# Reading a Nanobody Interface on a Bacterial Nucleotidyltransferase Domain

The target is the polymerase beta nucleotidyltransferase domain-containing protein from Bacteria, and the binder is a nanobody. Residues are numbered sequentially along each chain as shown.

Target sequence: MNPANAHIDNQLRQVLERHPLIRLAILFGSVAKGTAGFESDLDLAVGAARPLTVQQMMALIEDLVEMSGRPIDLIDLSTVGEPLLGQIIAHGRRIIGSDTDYVNVVLKHIYNEADFVPLQKRILKERREAWIGK
Starting binder sequence: QVQLQESGGGLVQAGGSLRLSCAASGTSDIVLDMGWYRQAPGKERELVAGITDGGTTKYADSVKGRFTISRDNAKNTVYLQMNSLKPEDTAVYYCAVIILSREIPGRVRAYWGQGTQVTVSS

A model of the two together, with the target as the first chain:
């Protein structure tokens, strides 16, 4: 583990403790890669059970500004689309969040790219029928 | 990209006044909040004053009644009128803006200015 990554990851976790509605956070961009310069953005994608309000996003971004002193690029994972979602998954590092929450975001990306709606409908129908049968 | 041009800092005697300004350029996105933070040597950065695009203001308790924030939305420019300055107001003052993306729902960005020194001599 890169010591510089451990430092920023711990700082982010401390900030995120003050924002308990956020269940998943993924650091991406040059800071996540360890290639950030002095003026590089802190790029963070976050997810909650519901889309975050502008007020909730603003409260988090103010804390990130105070913590890092960097320009901030903050993304709500529940509303983000492609190609940005794919880039976040491909190049990002998870800071907080369960495996289930992370996999659900990865599945969202896969569904977006594969036009997965017809298969998803069939799977849900089969699960519903099994559930009703008992 | 987004650029912030700060001006108005300098040296002033206690009881004096300064007016800071910061112009944001290089974006067609929505500039939601504009404001000022400050950092004195050995201290953490603290919010001084903020103003929303609708004109709602907030102030740190230490500056209420002495500092006034305002903005000109047509120019994307924020101003901080600092009156009755005290030596404890000595700090680097940073303009900050919060921008909501028009193109990507749920994307909010924050930018800092380079800072301007304010020094209040006693």
């Amino acid at each position: 583990m890169n010591p510089a990554n451990a430092h920023i990851d711990n700082q982010l976790r401390q900030v995120l403790e003050r924002h308990p509605l956020i269940r998943l956070a993924i650091l991406f961009g040059s800071v996540a890669k360890g290639t950030a310069g002095f003026e590089s953005d802190l790029d963070l994608a976050v997810g909650a059970a519901r889309p975050l309000t502008v007020q909730q996003m603003m409260a988090l971004i103010e804390d990130l500004v105070e913590m890092s002193g960097r320009p901030i690029d903050l993304i709500d994972l529940s509303t983000v689309g492609e190609p940005l979602l794919g880039q976040i998954i491909a190049h990002g590092r998870r800071i907080i969040g369960s495996d289930t929450d992370y996999v659900n975001v990865v599945l969202k990306h896969i569904y977006n790219e594969a036009d997965f709606v017809p298969l998803q409908k069939r799977i849900l129908k089969e699960r519903r029928e099994a559930w009703i049968g008992k | 990209q987004v650029q912030l041009q700060e001006s108005g800092g300098g040296l002033v005697q206690a009881g004096g006044s300064l007016r800071l300004s910061c112009a944001a350029s290089g974006t067609s996105d929505i500039v939601l909040d504009m404001g000022w933070y400050r950092q004195a040597p050995g201290k953490e950065r603290e919010l001084v004053a903020g103003i929303t695009d609708g004109g709602t203001t907030k102030y740190a308790d230490s500056v209420k009644g002495r500092f006034t924030i305002s903005r000109d939305n047509a120019k994307n420019t924020v101003y901080l009128q600092m009156n009755s300055l005290k030596p404890e107001d000595t700090a680097v003052y940073y303009c900050a803006v919060i921008i909501l993306s028009r193109e990507i729902p749920g994307r909010v960005r924050a930018y800092w200015g380079q800072g301007t020194q304010v020094t209040v001599s006693s």

Structures and outcomes alike were computed, inferred from how a structure prediction model judged each interface, and none was measured.

## 1. Trial 1: D33P

The predicted grip of the D33P variant on the target loosened. Position 33 lies in CDR1, where D33 packed against the target's M58 but sat near E62, another negative charge. Proline removed that clash of charges, yet the variant could not be placed reliably on the target. Perhaps the site needs a polar side chain beside E62, which proline does not supply. D33 stayed.

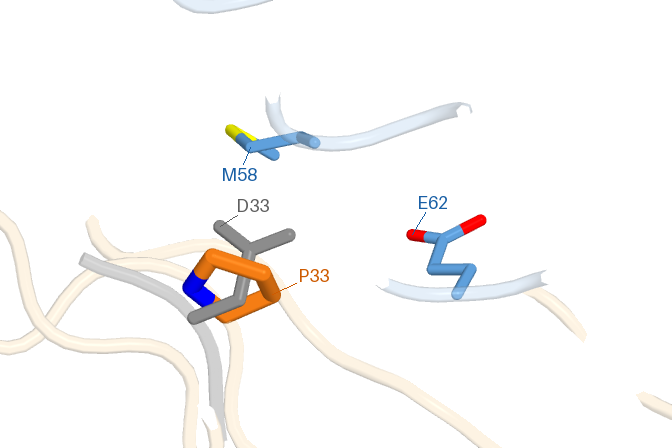
Close-up of D33P, with the old side chain in gray, the new one in orange and the target's M58 and E62 in blue. These views use one predicted model apiece and draw its polar contacts as dashes; the text follows the consensus of the predictions, so the two can differ.

## 2. Trial 2: G106S

Curator note: with G106S in place, the binder was predicted to bind the target far worse. G106 is in CDR3, and its backbone hydrogen-bonded to the backbone of the target's D76, on a strand. The model gave no trustworthy placement for the serine variant, so the fate of that bond is unknown. Serine adds a side chain where glycine has none, and there may be little room for it. G106 was kept.

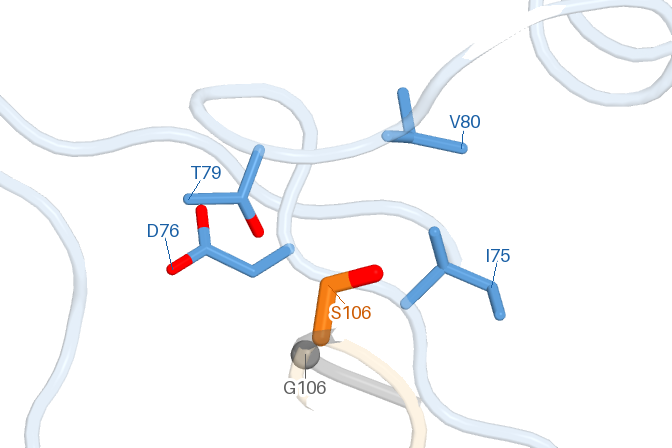
Close-up of G106S with the target's I75, D76, T79 and V80.

## 3. Trial 3: D33L + R107Y

Effect on affinity, D33L + R107Y: strongly detrimental, by prediction. In CDR1, D33 packed on the target's M58 near E62. In CDR3, R107 formed a salt bridge with the target's D73 and packed on I75. Neither new side chain had a dependable position. Tyrosine has no positive charge to offer D73, a likely part of the loss, but the paired edits cannot be separated. Neither was carried forward.

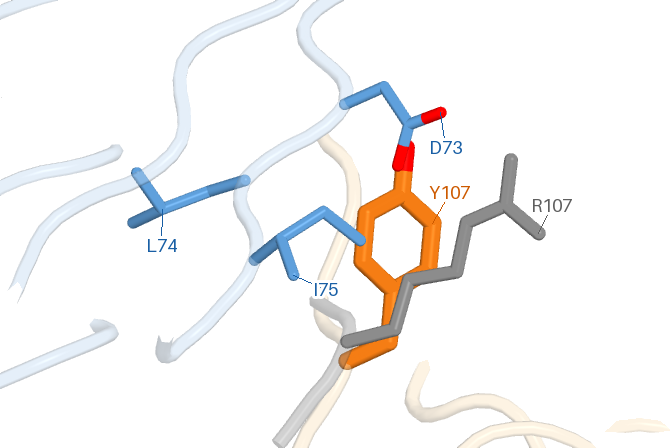
Close-up of R107Y, laid onto the earlier design's pose, with the target's D73, L74 and I75.

## 4. Trial 4: P105A

The binder was changed by P105A. What followed for binding, according to the prediction, was severe impairment. P105, in CDR3, made a hydrogen bond through its backbone to T79, in a loop of the target. With alanine, the binding pose became uncertain. Alanine also has a backbone, so the lost contact alone is a weak explanation; proline's rigidity may have helped to hold the loop in shape. The best design so far kept P105.

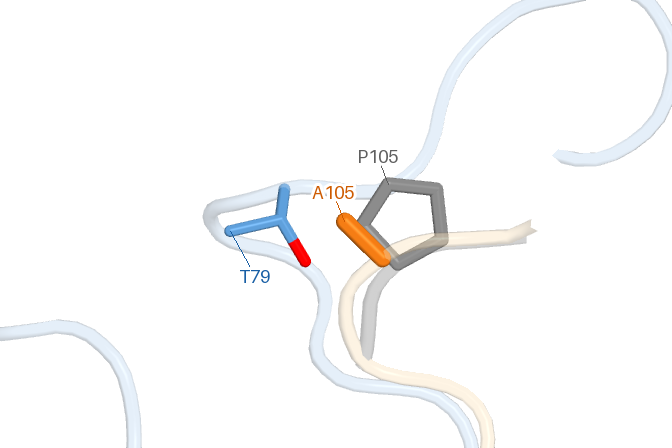
Close-up of P105A with the target's T79.

## 5. Trial 5: L32F + A110P

The L32F + A110P variant bound the target much worse, probably, as the model saw it. L32, in CDR1, packed on the target's M58. A110, in CDR3, packed on I61 and I72 and paired backbone to backbone with I72. No reliable arrangement emerged for the variant. Proline is a poor partner in backbone pairing, so A110P may have contributed, though the trial does not isolate it. Both edits were dropped.

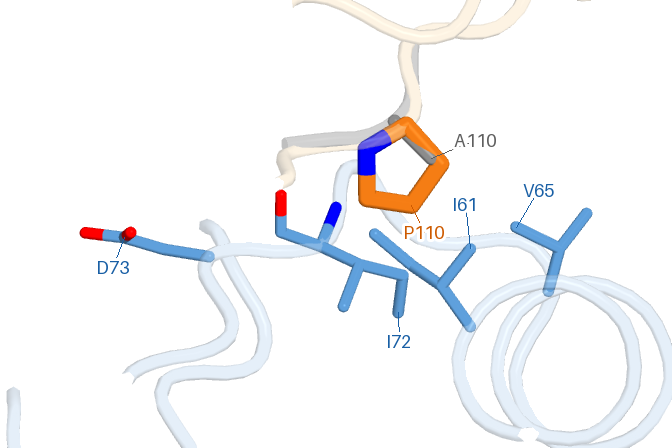
Close-up of A110P, laid onto the earlier design's pose, with the target's I61, V65, I72 and D73.

## 6. Trial 6: I104R + V108I

The predicted grip of the I104R + V108I variant on the target loosened greatly. Both positions are in CDR3. I104 only grazed the target's L84, while V108 packed on M57 and I61 and shared a backbone pairing with L74. The model could not settle the variant on the surface. Arginine brings a charge to the neighborhood of greasy L84, a possible mismatch, but the share of each edit is unknown. The earlier residues remained.

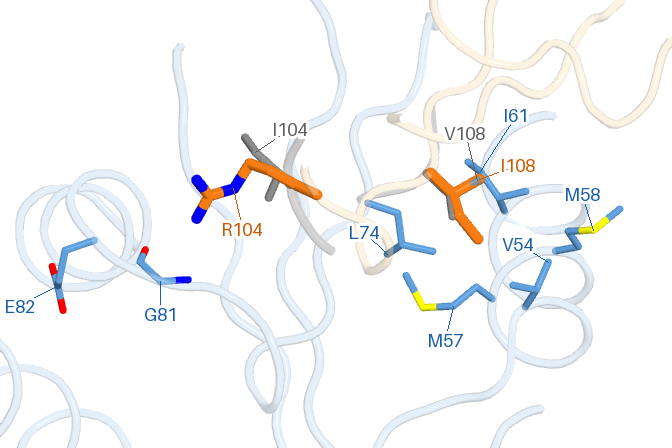
Close-up of V108I and I104R, laid onto the earlier design's pose, with the target's V54, M57, M58, I61, L74, G81 and E82.

## 7. Trial 7: R107S

Curator note: with R107S in place, the binder was predicted to bind the target far worse. This edit stood alone, at the CDR3 position where R107 bridged to the target's D73 and packed on I75. Serine is short and uncharged, so it probably could not replace either contact, and the model offered no firm pose. R107 stayed in the best design so far.

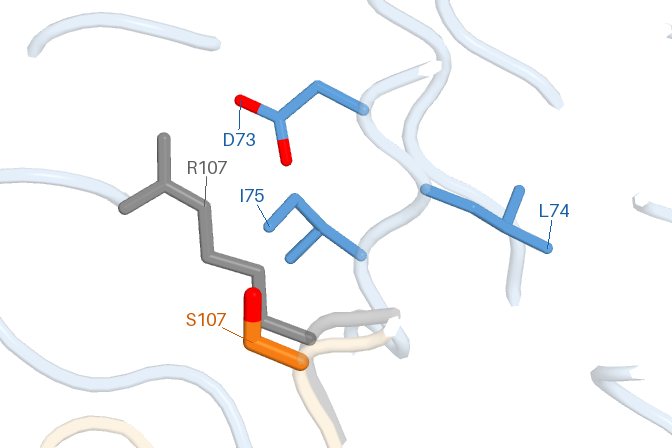
Close-up of R107S, laid onto the earlier design's pose, with the target's D73, L74 and I75.

## 8. Trial 8: I98G + R107H

Effect on affinity, I98G + R107H: detrimental, by prediction. I98, in CDR3, packed on the target's I61, and R107 held D73 and I75. The new contacts could not be read with confidence. Glycine has no side chain to cover I61, and histidine is a weaker positive partner for D73 than arginine. Either change could have hurt, and the trial does not say which did. Neither was kept.

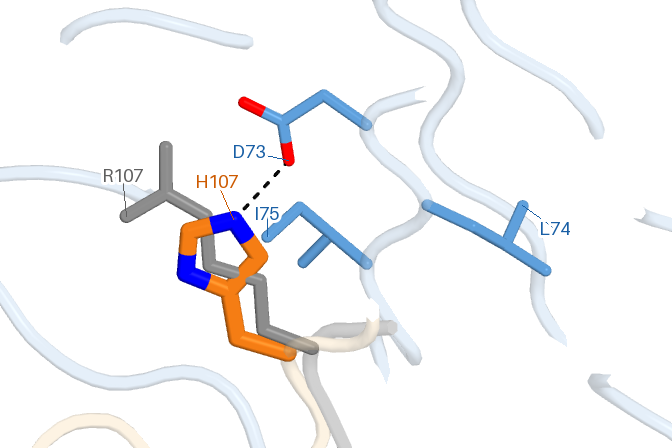
Close-up of R107H with the target's D73, L74 and I75.

## 9. Trial 9: D33N

The binder was changed by D33N. What followed for binding was a large enhancement, as predicted. In CDR1, N33 still packed on the target's M58, and it now hydrogen-bonded to E62, which D33 had faced as a like charge. Asparagine is polar but uncharged, which plausibly explains the gain. Elsewhere, I98 reached M58, R109 formed a salt bridge with the target's D41, and W112 hydrogen-bonded to the backbone of G69. D33N was carried forward.

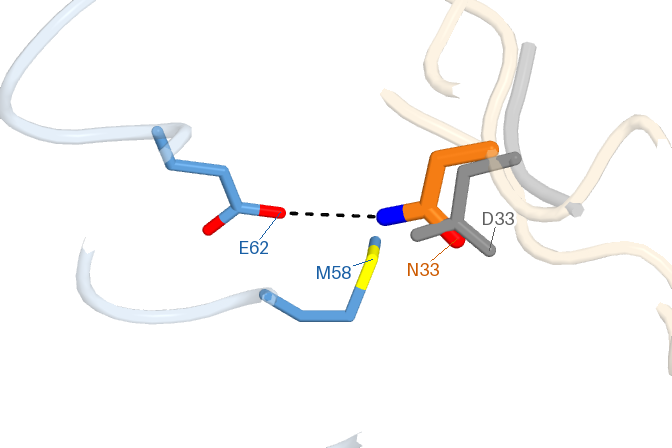
Close-up of D33N with the target's M58 and E62.

## 10. Trial 10: I98L + R107K

The I98L + R107K variant bound the target much worse, probably, in the model's estimate. In CDR3, I98 packed on the target's M58 and I61, and R107 paired with D73 and packed on I75. Both edits were conservative: leucine is still greasy and lysine still positive. The variant nonetheless had no settled pose, so the contacts do not explain the size of the drop or assign it to either edit. Both were discarded.

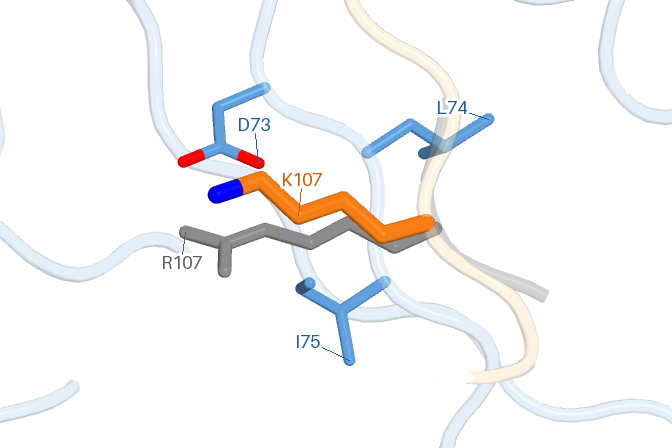
Close-up of R107K with the target's D73, L74 and I75.

## 11. Trial 11: A110F

The predicted grip of the A110F variant on the target tightened greatly. A110, in CDR3, had packed on the target's I61 and I72. F110 kept those contacts and the backbone pairing with I72, and also reached V65. The larger aromatic side chain probably buried more of this greasy patch. L32 gained V54, while N33 lost its contacts with M58 and E62, and Y37 lost E66. A110F joined D33N in the best design so far.

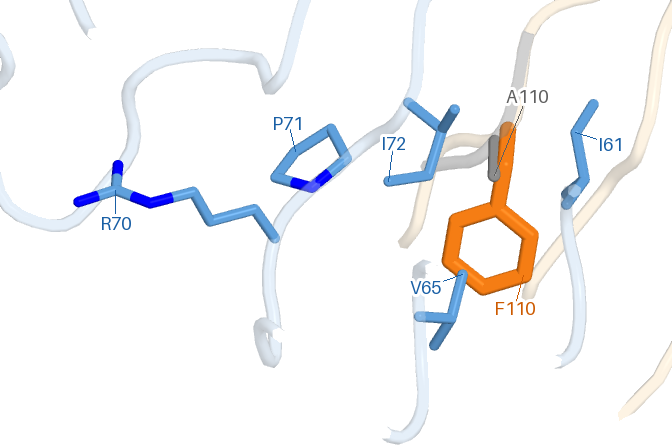
Close-up of A110F with the target's I61, V65, R70, P71 and I72.

## 12. Trial 12: I99L + F110A

Curator note: with I99L + F110A in place, the binder was predicted to bind the target far worse. Both positions are in CDR3. Residue 99 had no steady contact with the target before or after. A110 kept I61, I72 and the backbone pairing but gave up V65, even as N33 regained its hydrogen bond to E62. The smaller greasy surface at 110 is a likely cause, though I99L came with it. F110 and I99 stayed.

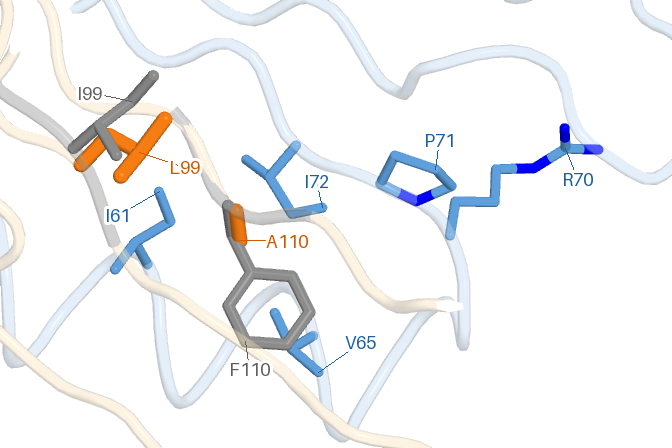
Close-up of F110A and I99L with the target's I61, V65, R70, P71 and I72.

## 13. Trial 13: V108W

Effect on affinity, V108W: none expected. In CDR3, W108 kept V108's packing on the target's M57 and I61 and its backbone pairing with L74, and added packing on V54 and L74. In exchange, L32 lost V54 and M58, and P105 lost its backbone hydrogen bond to T79. The gains and losses may have roughly cancelled. V108 was retained.

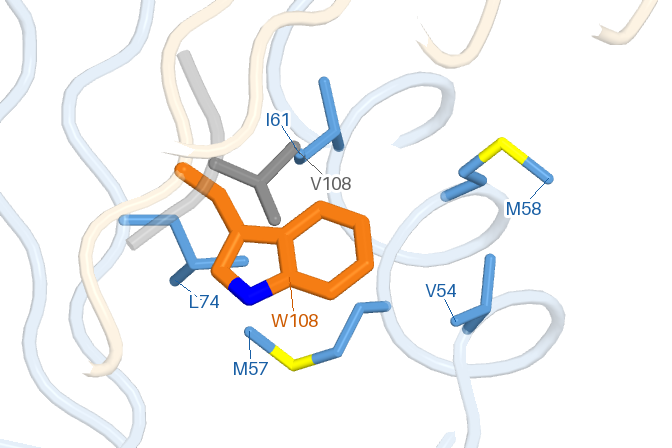
Close-up of V108W with the target's V54, M57, M58, I61 and L74.

## 14. Trial 14: L32F + I98Y

The binder was changed by L32F + I98Y. What followed for binding was no net effect, by prediction. F32, in CDR1, still packed on the target's V54 and M58, and Y98, in CDR3, still packed on M58 and I61. N33 regained M58, while Y37 lost V65 and W112 lost R70. Aromatic side chains seem able to cover the same greasy surface here. Neither edit was carried forward.

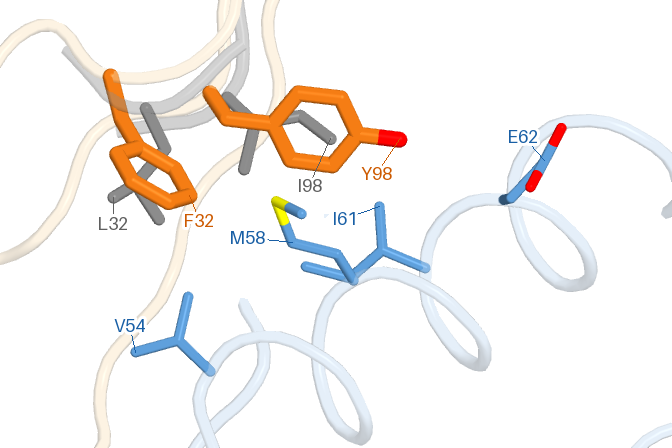
Close-up of I98Y and L32F with the target's V54, M58, I61 and E62.

## 15. Trial 15: P105G

The P105G variant bound the target worse, probably, according to the model. In CDR3, G105 kept the backbone hydrogen bond to the target's T79, so that contact does not account for the loss. Glycine is far more flexible than proline, and a looser loop is a reasonable inference. P105 remained.

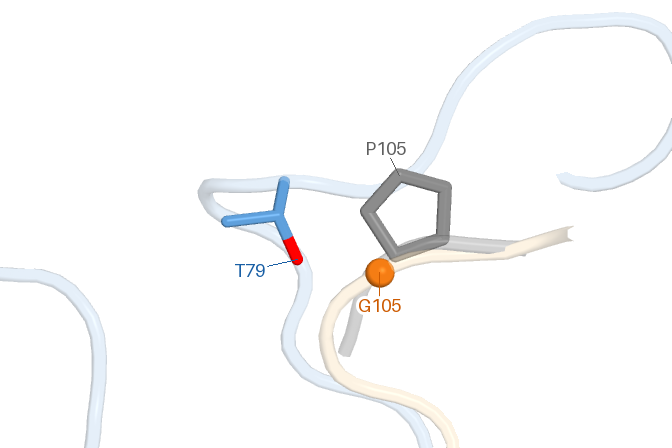
Close-up of P105G with the target's T79.

## 16. Trial 16: L32V + I99L

The predicted grip of the L32V + I99L variant on the target tightened. V32, in CDR1, kept the packing on the target's V54 and M58, and L99, in CDR3, still had no steady contact. N33 regained M58, while W112 lost R70. These contacts give little explanation for the gain, and the edits cannot be credited separately. Both entered the best design so far.

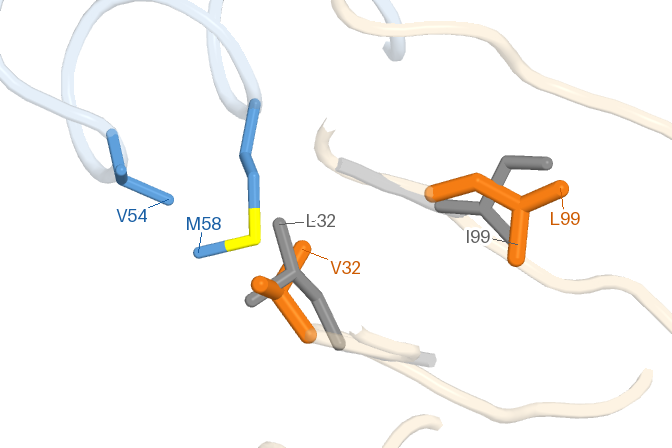
Close-up of L32V and I99L with the target's V54 and M58.

## 17. Trial 17: N33I

Curator note: with N33I in place, the binder was predicted to bind the target far worse. I33, in CDR1, still packed on the target's M58, but V32 lost V54. Isoleucine is greasy where asparagine was polar, probably a poor match for the surroundings of charged E62. N33 was kept.

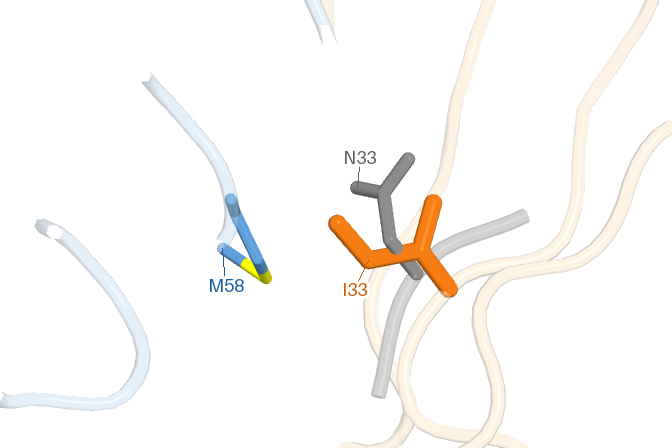
Close-up of N33I with the target's M58.

## The best design overall

The best design was the one reached in trial 16, carrying D33N, A110F, L32V and I99L. It was predicted to bind far better than the starting design, with a confidently modelled interface.

Final binder sequence: QVQLQESGGGLVQAGGSLRLSCAASGTSDIVVNMGWYRQAPGKERELVAGITDGGTTKYADSVKGRFTISRDNAKNTVYLQMNSLKPEDTAVYYCAVILLSREIPGRVRFYWGQGTQVTVSS

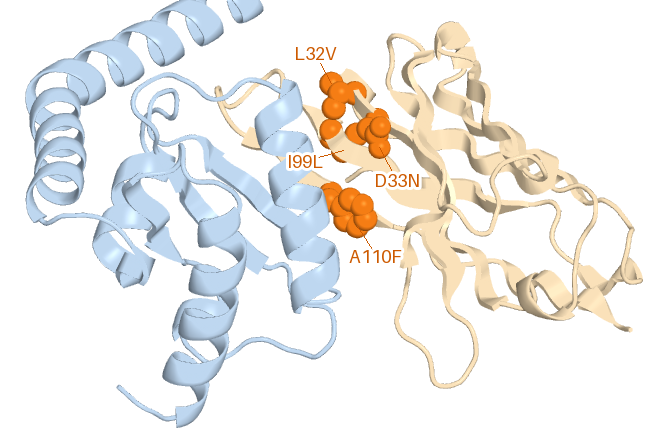
The whole final complex, with the target in pale blue, the binder in pale orange and the side chains that differ from the start as orange spheres.

## What this target wants from a binder

The predictions favor a CDR3 that pairs with the target's strand at I72, L74 and D76 while its side chains cover the neighboring helix. Position 110 favors a large aromatic: phenylalanine reached I61, V65 and I72. Position 107 favors arginine, opposite D73. Serine alone was costly there, and tyrosine, histidine and lysine each appeared only in pairs that fared worse.

Position 33 favors a side chain that is polar but uncharged. Asparagine suited the surroundings of M58 and E62 better than aspartate, while proline and isoleucine did poorly. Leucine failed too, but alongside another edit.

Positions 32 and 98 favor greasy side chains over V54, M58 and I61, with some freedom of shape. Position 108 tolerated tryptophan as well as valine. Positions 105 and 106 favor the original proline and glycine, perhaps more for the loop's shape than for any single contact. K58, facing E62, and W112, near V65 and G69, were never varied, so their importance is only suggested by their contacts.

What the predictions advise against is a negative charge or a purely greasy side chain beside E62, the loss of arginine opposite D73, and a small residue where F110 fills the patch.